Target, a STAS/SEC14 domain-containing protein from Hyphomicrobiales: MIQILSAPDNVAAFHVAGTVTASDYDQMIPAIEEKLSDHEDIGILADLTGFEDMTGDALRRDLEYGLSKLGEFHRFKRAAVISDKQWIKAATEMTGKLFPQVEARVFHENEKSKAMEWVSAVH

Starting binder, a 116-residue nanobody (VHH): QVQLVESGGGLVQPGGRLRLSCAASGFTRPLIFAQWYRQSPGTERELVAAILIVTGLTDYGDSVKGRFTISRDNAKTTVYLEMNSLKPEDTATYYCSAINTRGPYWGRGTQVTVSS

Backbone model:
């Protein structure tokens, strides 16, 4: 399940809970695209504190969207990920190495306000 | 059980070539990333190369860029490191690593020695 969070106009923010399915991306992708249509550059905040698992279809959907944005990664200035899970920390680090146009950072589960402040400072 | 098994290490002369393989088995979740790390005695582990499995996008450590190539097979169950123009400084234990939604994983390592 993905919930859209209240955030500054230049930030797309989500709370992820339970098992993420491909249909959850049907809500997330339009929300991101709306922010991109309104702003040259945006930040992304993903609150993964409720995250438990994702389906193979959901992973495929996530990667397909990322591929569709390869020429536009410079428009995602900052990405904040809130999680204490080791695989998420490792994946975020590798994403930052492969896509250096995006400044990606992992925040502890008790740092949600810091994450929002940091990601919204995109100018 | 899930495992990553490296092979292809050995002794090679400076300027030589080796191909390392990392066979992934027992995984029920798709791999997202795979990497090669290396470590010499008394040093910290160093990232050598990384690949995003589905797309084939890659990145390399500065000391190996242009000499090493990371790739994967069509089935996405084996990750390779082609090592060309090897130098004595490349002597290390090379570790395969991978990431999926269950965690990062590590192989046991394979030794590469570049010496006259």
């Amino acid at each position: 399940m993905i919930q859209i969070l209240s955030a500054p106009d230049n930030v797309a923010a989500f709370h992820v809970a339970g098992t993420v399915t491909a249909s959850d991306y049907d809500q997330m992708i339009p929300a991101i695209e709306e922010k991109l249509s309104d702003h040259e550059d945006i930040g992304i905040l993903a609150d993964l504190t409720g995250f438990e698992d994702m389906t193979g279809d959901a992973l495929r959907r996530d990667l397909e969207y990322g591929l569709s944005k390869l020429g536009e990664f410079h428009r995602f200035k900052r990405a904040a990920v809130i999680s204490d899970k080791q695989w998420i920390k490792a994946a975020t680090e590798m994403t930052g190495k492969l896509f250096p146009q995006v400044e990606a950072r992992v925040f502890h589960e008790n740092e949600k306000s810091k994450a929002m402040e940091w990601v919204s400072a995109v100018h | 059980q899930v495992q990553l098994v490296e092979s292809g290490g050995g002794l090679v002369q400076p300027g030589g070539r080796l191909r390392l393989s990392c066979a992934a088995s027992g995984f029920t979740r798709p791999l997202i990333f795979a990497q090669w790390y290396r470590q010499s005695p008394g040093t910290e582990r160093e990232l050598v190369a990384a690949i995003l499995i589905v797309t084939g996008l890659t990145d390399y450590g500065d000391s190996v860029k242009g000499r090493f190539t990371i790739s994967r097979d069509n089935a996405k169950t084996t990750v390779y490191l082609e090592m060309n123009s090897l130098k004595p400084e490349d002597t290390a234990t090379y570790y395969c690593s991978a990431i999926n939604t269950r965690g990062p994983y590590w192989g046991r390592g394979t030794q590469v020695t570049v010496s006259s």

The site was a largely hydrophobic helical surface that included target Leu59, Leu63, Leu67, Trp87, Ala90, Ala91, Met94 and Leu98. Loops contributed target Phe51, Asp53, Met54 and Phe99. Numbering is sequential along each chain rather than by an antibody scheme, and residues not marked as the target's belong to the binder. All structures and outcomes were computed predictions, not laboratory results.

## Candidate 1

Thr55Val changed a CDR2 residue that lay against target Leu67. With it swapped in, the nanobody ended up a far weaker predicted binder than the starting design, the first incumbent. No reliable pose emerged. Valine would seem to suit a leucine neighbour, so the contacts did not explain the loss.

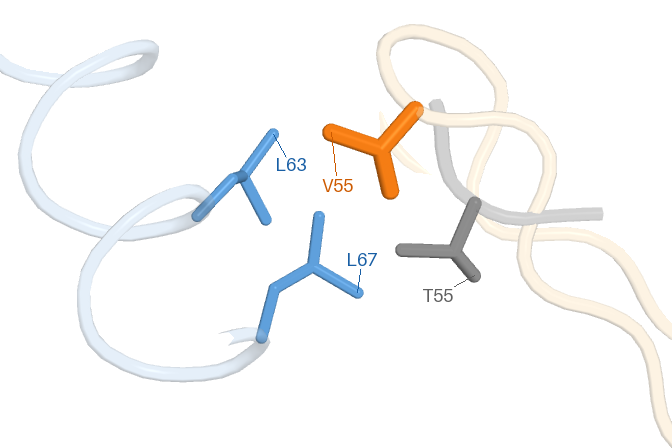
Thr55Val near target Leu63 and Leu67, with the old side chain gray, the new one orange and target residues blue. The close-ups each come from a single predicted structure, whose polar contacts are dashed; only those that persist from model to model count as bonds in the text.

## Candidate 2

Ile32Leu, Phe33Trp and Ile99Val were combined. In CDR1, Ile32 had touched target Leu59, and Phe33 target Ala91, Met94, Thr95 and Leu98; in CDR3, Ile99 had met target Ala90 and Ala91. The set yielded a far looser predicted binder that could not be placed reliably. Tryptophan may have been too bulky, but its effect was not isolated.

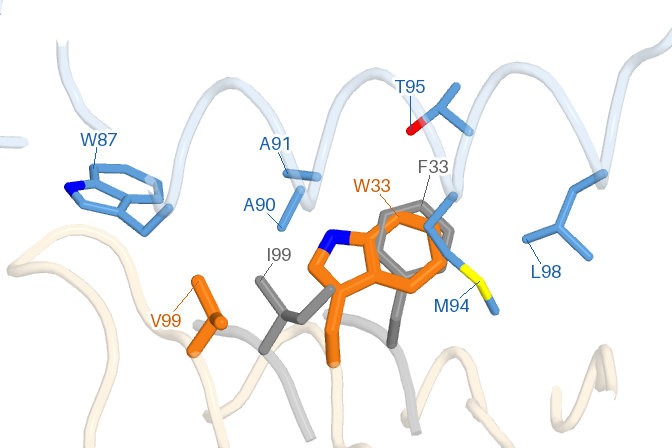
Phe33Trp and Ile99Val with target Trp87, Ala90, Ala91, Met94 and Leu98.

## Candidate 3

Phe33His altered the ring lying against target Met94 and its neighbours, while Thr101Val replaced a CDR3 residue that touched target Met54 and Trp87, with a backbone hydrogen bond to the latter. The pair produced far looser predicted binding than the incumbent, and an uncertain pose. Histidine was possibly too polar for this patch.

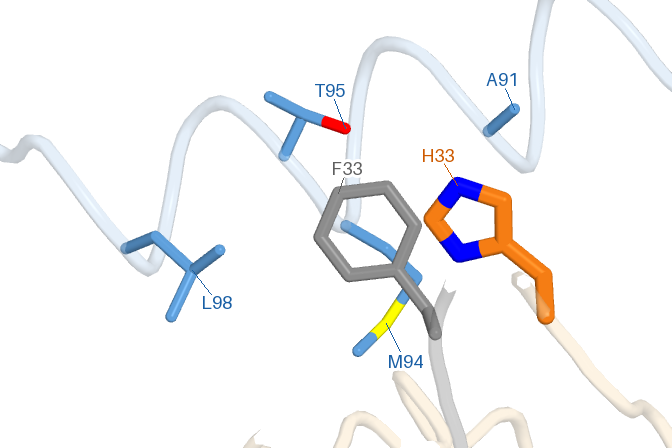
Phe33His with target Ala91, Met94, Thr95 and Leu98.

## Candidate 4

Ile32Leu alone reshaped the side chain resting on target Leu59. The nanobody ended up a far weaker predicted binder, without a dependable pose. Because the two residues are isomers, branching probably mattered, perhaps to the conformation of CDR1.

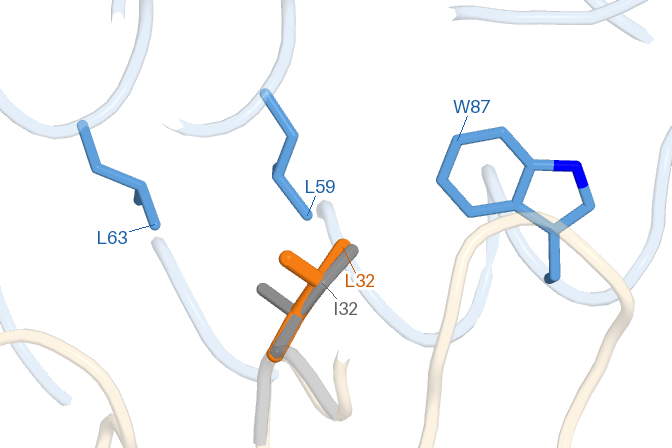
Ile32Leu, laid onto the earlier design's pose, near target Leu59, Leu63 and Trp87.

## Candidate 5

Gln35Phe replaced a CDR1 contact with target Met94, and Leu52Ile altered a CDR2 residue that grazed target Leu63, Leu98 and Phe99. Together they yielded a far looser predicted binder with no settled placement. Crowding by the new ring was plausible, though either substitution could have been responsible.

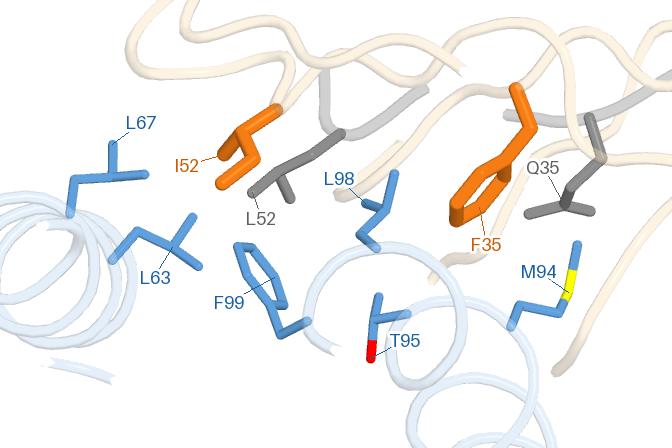
Leu52Ile and Gln35Phe with target Leu63, Met94, Leu98 and Phe99.

## Candidate 6

Arg29Phe, Leu52Gly and Val54Ile came together. Arg29 in CDR1 had formed a salt bridge with target Asp53, Leu52 had made only marginal contacts, and Val54 had rested on target Leu63. The combination produced far looser predicted binding and no trustworthy pose. The lost charge or a more flexible CDR2 may have contributed.

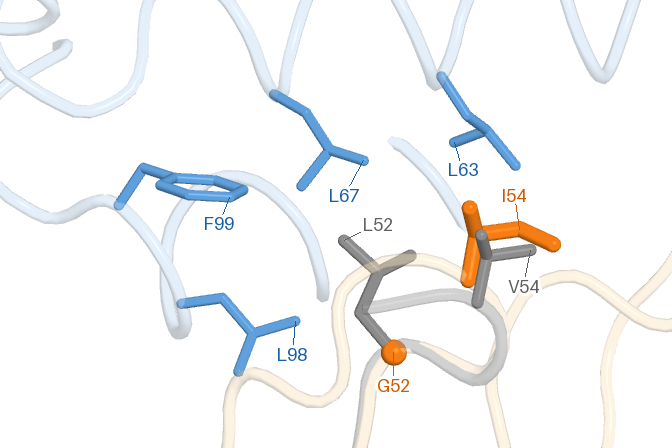
Val54Ile and Leu52Gly, laid onto the earlier design's pose, near target Leu63, Leu67, Leu98 and Phe99.

## Candidate 7

Ile99Phe enlarged the residue facing target Ala90 and Ala91. With it, the nanobody ended up a far weaker predicted binder and could not be positioned with confidence. Alanines let a partner approach a helix closely, probably leaving little room for a ring.

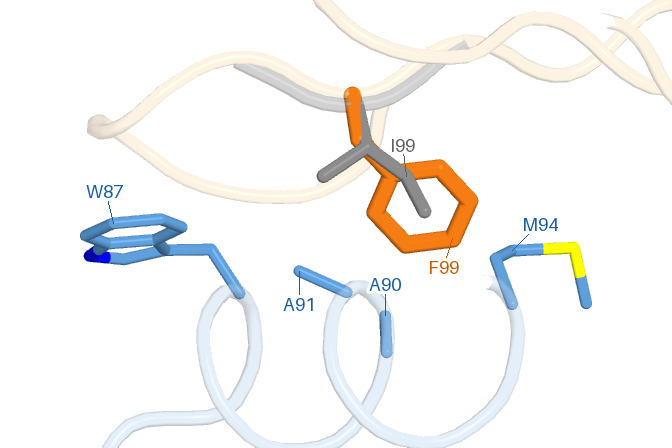
Ile99Phe, laid onto the earlier design's pose, near target Trp87, Ala90, Ala91 and Met94.

## Candidate 8

Thr55Val, Thr101Val and Pro104Trp were combined. Thr55 had touched target Leu67, Thr101 target Met54 and Trp87, and Pro104 in CDR3 target Gln86 and Trp87. They yielded a tighter predicted binder, which replaced the starting design as the incumbent.

Val55 stayed on target Leu67, Val101 met target Phe51 and Met54 without the earlier hydrogen bond, and Trp104 lay against target Trp87 and Ala90. Leu52 gained packing with target Leu98 and Ile99 with target Met94, while framework Leu47 left target Lys97. Greater hydrophobic burial probably helped, although the credit could not yet be divided. Thr55Val, harmful alone, was carried forward in this company.

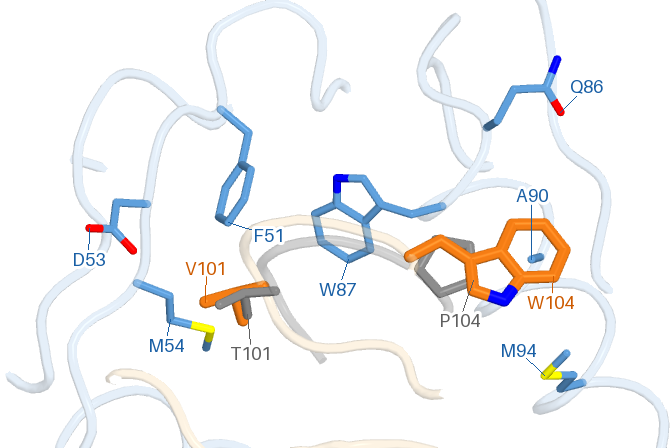
Thr101Val and Pro104Trp with target Phe51, Met54, Gln86, Trp87 and Ala90.

## Candidate 9

Ile32Leu and Phe33Leu changed a residue that now only brushed target Leu59 and the ring seated on target Ala91, Met94 and Leu98. They produced far looser predicted binding than the incumbent. Leu32 packed against target Leu59, but Leu33 scarcely reached target Ala91 and Met94, suggesting that leucine could not fill the ring's space. Ile32Leu had also been harmful alone.

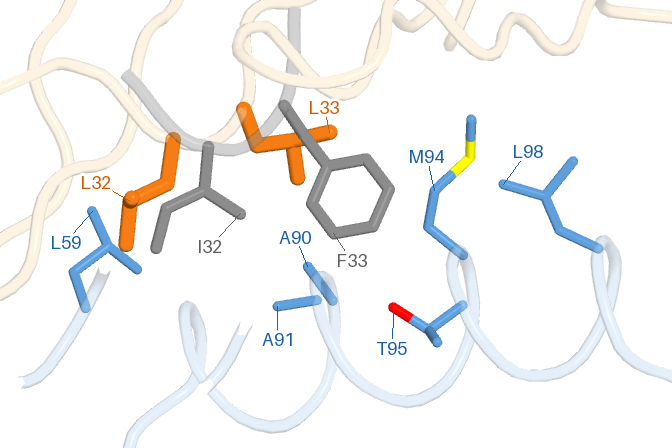
Phe33Leu and Ile32Leu with target Leu59, Ala91, Met94 and Leu98.

## Candidate 10

Leu57Val shortened a CDR2 side chain that contacted target Phe99. The nanobody ended up a weaker predicted binder. Val57 met target Leu98 instead, which apparently did not compensate in this background.

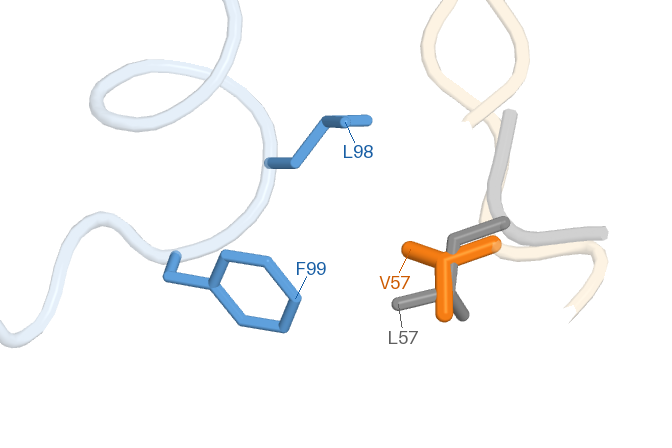
Leu57Val with target Leu98 and Phe99.

## Candidate 11

Asn100Asp added a negative charge at a CDR3 position that skimmed target Trp87. It yielded a binder predicted to be about equivalent to the incumbent and was not retained. Asp100 remained just as peripheral, which probably explained the tolerance.

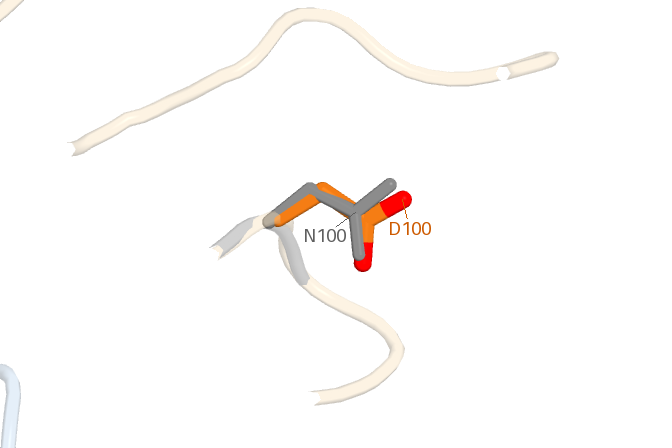
Asn100Asp, with no target residue close enough to be drawn.

## Candidate 12

Arg102Lys exchanged the CDR3 residue that formed a salt bridge with target Asp53. It produced roughly equivalent predicted binding, and the incumbent kept arginine. Lysine preserved the bridge, suggesting that charge mattered more than the group carrying it.

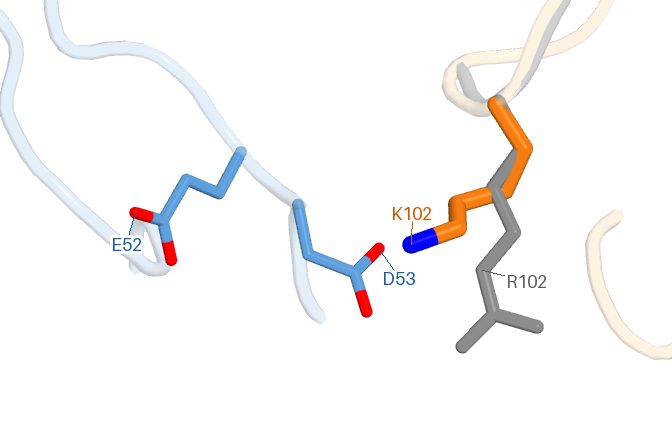
Arg102Lys with target Glu52 and Asp53.

## Candidate 13

Trp104Pro restored the original residue where tryptophan covered target Trp87 and Ala90. The nanobody ended up a far weaker predicted binder, lacking a reliable pose. This reversal showed that the incumbent depended on Trp104, presumably for its broad aromatic surface.

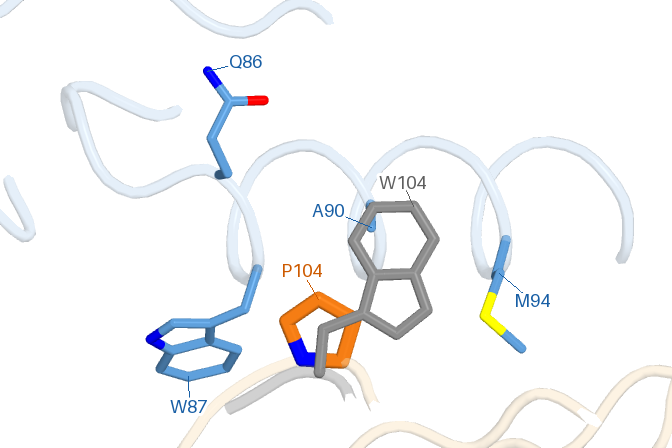
Trp104Pro with target Gln86, Trp87, Ala90 and Met94.

## Candidate 14

Arg29Leu, Asp59Ser and Val101Gly were made together. Arg29 had bridged to target Asp53 and hydrogen-bonded to the backbone of target Met54. Asp59 in CDR2 had grazed target Lys97 and Leu98, and Val101 had contacted target Phe51 and Met54. The set yielded a far looser predicted binder of uncertain placement, perhaps because polar and nonpolar contacts with one target loop were removed at once.

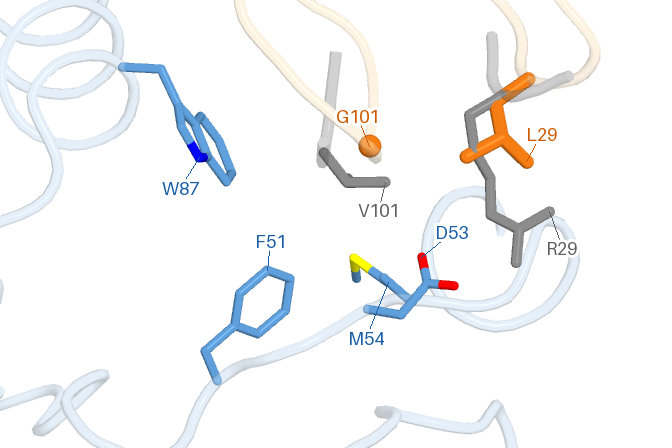
Val101Gly and Arg29Leu, laid onto the earlier design's pose, near target Phe51, Asp53, Met54 and Trp87.

## Candidate 15

Leu52Ala trimmed a side chain that lay against target Leu98. It produced tighter predicted binding and entered the incumbent.

Ala52 contacted target Phe99. Leu47 regained target Lys97, Ala50 reached target Leu98 and Val55 reached target Leu70, while Ile99 lost packing with target Trp87 and Met94. The smaller residue may have let CDR2 and the adjacent framework settle closer to the target.

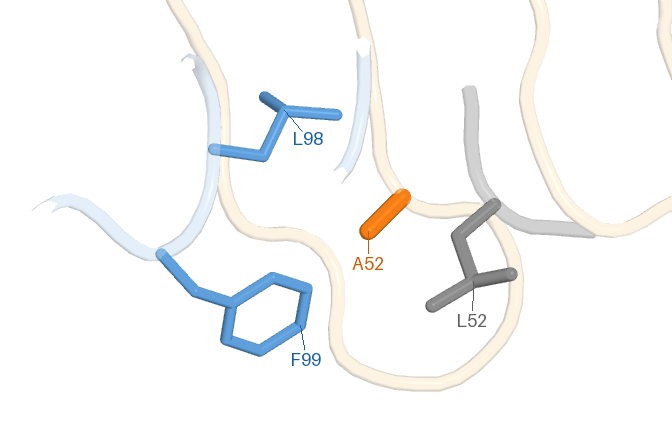
Leu52Ala with target Leu98 and Phe99.

## Candidate 16

Phe33Pro, Ala52Val and Val54Phe altered the residues facing the patch around target Met94, target Phe99 and target Leu63, respectively. The nanobody ended up a far weaker predicted binder with no credible pose. Loss of the Phe33 ring, a backbone constrained by proline and added CDR2 bulk were all possible causes.

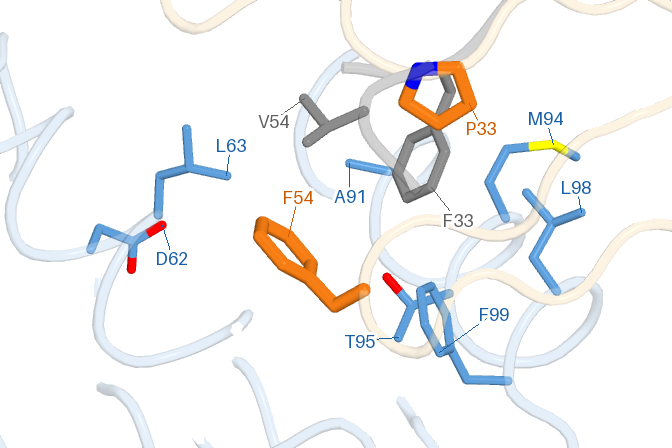
Val54Phe and Phe33Pro, laid onto the earlier design's pose, near target Leu63, Ala91, Met94, Leu98 and Phe99.

## Candidate 17

Pro30Ile changed a CDR1 residue in slight contact with target Leu59, and Leu57Val again shortened the side chain on target Phe99. The pair yielded a tighter predicted binder and became the incumbent.

Ile30 only brushed target Leu59 and Leu63, whereas Val57 now engaged both target Leu98 and Phe99. Ala52 may have allowed valine to keep the contact it lost in candidate 10, or replacing proline may have relaxed CDR1. Neither substitution was tested alone in this background.

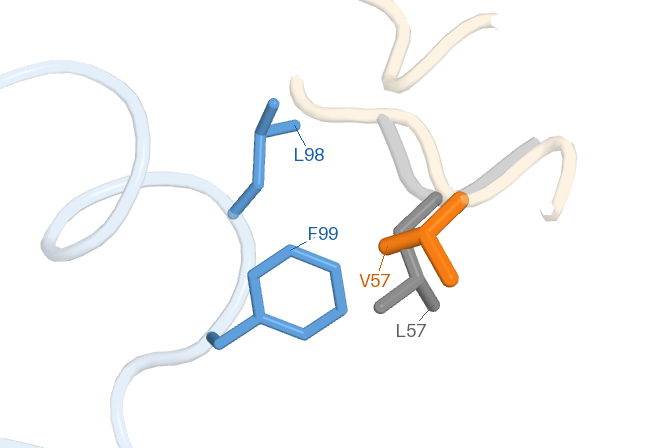
Leu57Val with target Leu98 and Phe99.

## Candidate 18

Arg29Phe replaced a residue hydrogen-bonded to the backbone of target Met54, and Asn100Lys altered one at the edge of target Trp87. They produced looser predicted binding than the incumbent. Phe29 found no stable partner and Lys100 stayed peripheral. New packing of Val101 with target Phe51 and Trp87, and of Arg102 with target Asp53, apparently did not offset the lost hydrogen bond, though lysine could also have contributed.

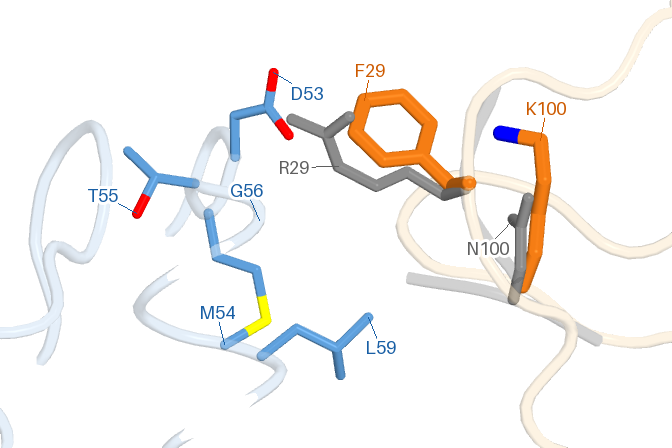
Arg29Phe and Asn100Lys with target Asp53, Met54, Thr55, Gly56 and Leu59.

## Final design and target preferences

The best design was candidate 17: QVQLVESGGGLVQPGGRLRLSCAASGFTRILIFAQWYRQSPGTERELVAAIAIVVGVTDYGDSVKGRFTISRDNAKTTVYLEMNSLKPEDTATYYCSAINVRGWYWGRGTQVTVSS

It carried Pro30Ile, Leu52Ala, Thr55Val, Leu57Val, Thr101Val and Pro104Trp. Its interface was modelled with confidence, and its predicted binding was far better than that of the starting design.

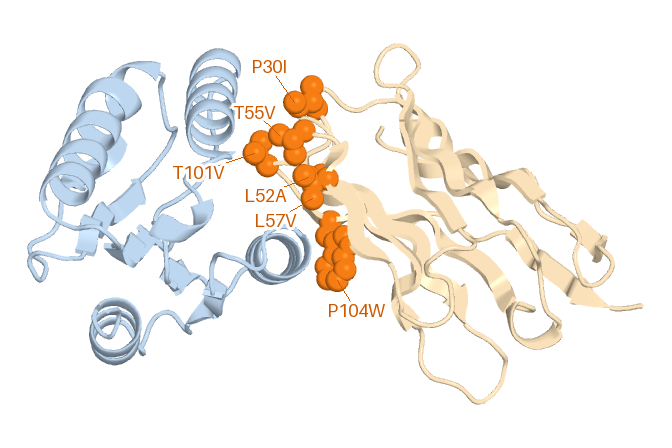
The final complex, with the target pale blue, the binder pale orange and side chains that differ from the start as orange spheres.

The predictions favored a hydrophobic interface with aromatic anchors: Phe33 against target Ala91, Met94, Thr95 and Leu98, and Trp104 against target Trp87 and Ala90. They favored compact nonpolar residues in CDR2, most clearly Ala52, accompanied by valines at 54, 55 and 57 over target Leu63, Leu67, Leu70, Leu98 and Phe99. Val55 and Val57 succeeded only in combination with other changes. Ile99 and Val101 extended the packing, while Arg29 and a positive charge at 102 engaged the loop bearing target Asp53 and Met54.

The predictions disfavored leucine at 32, phenylalanine at 99 and a return to proline at 104. Every candidate that replaced Phe33 or Arg29 also fared worse, although each carried other substitutions.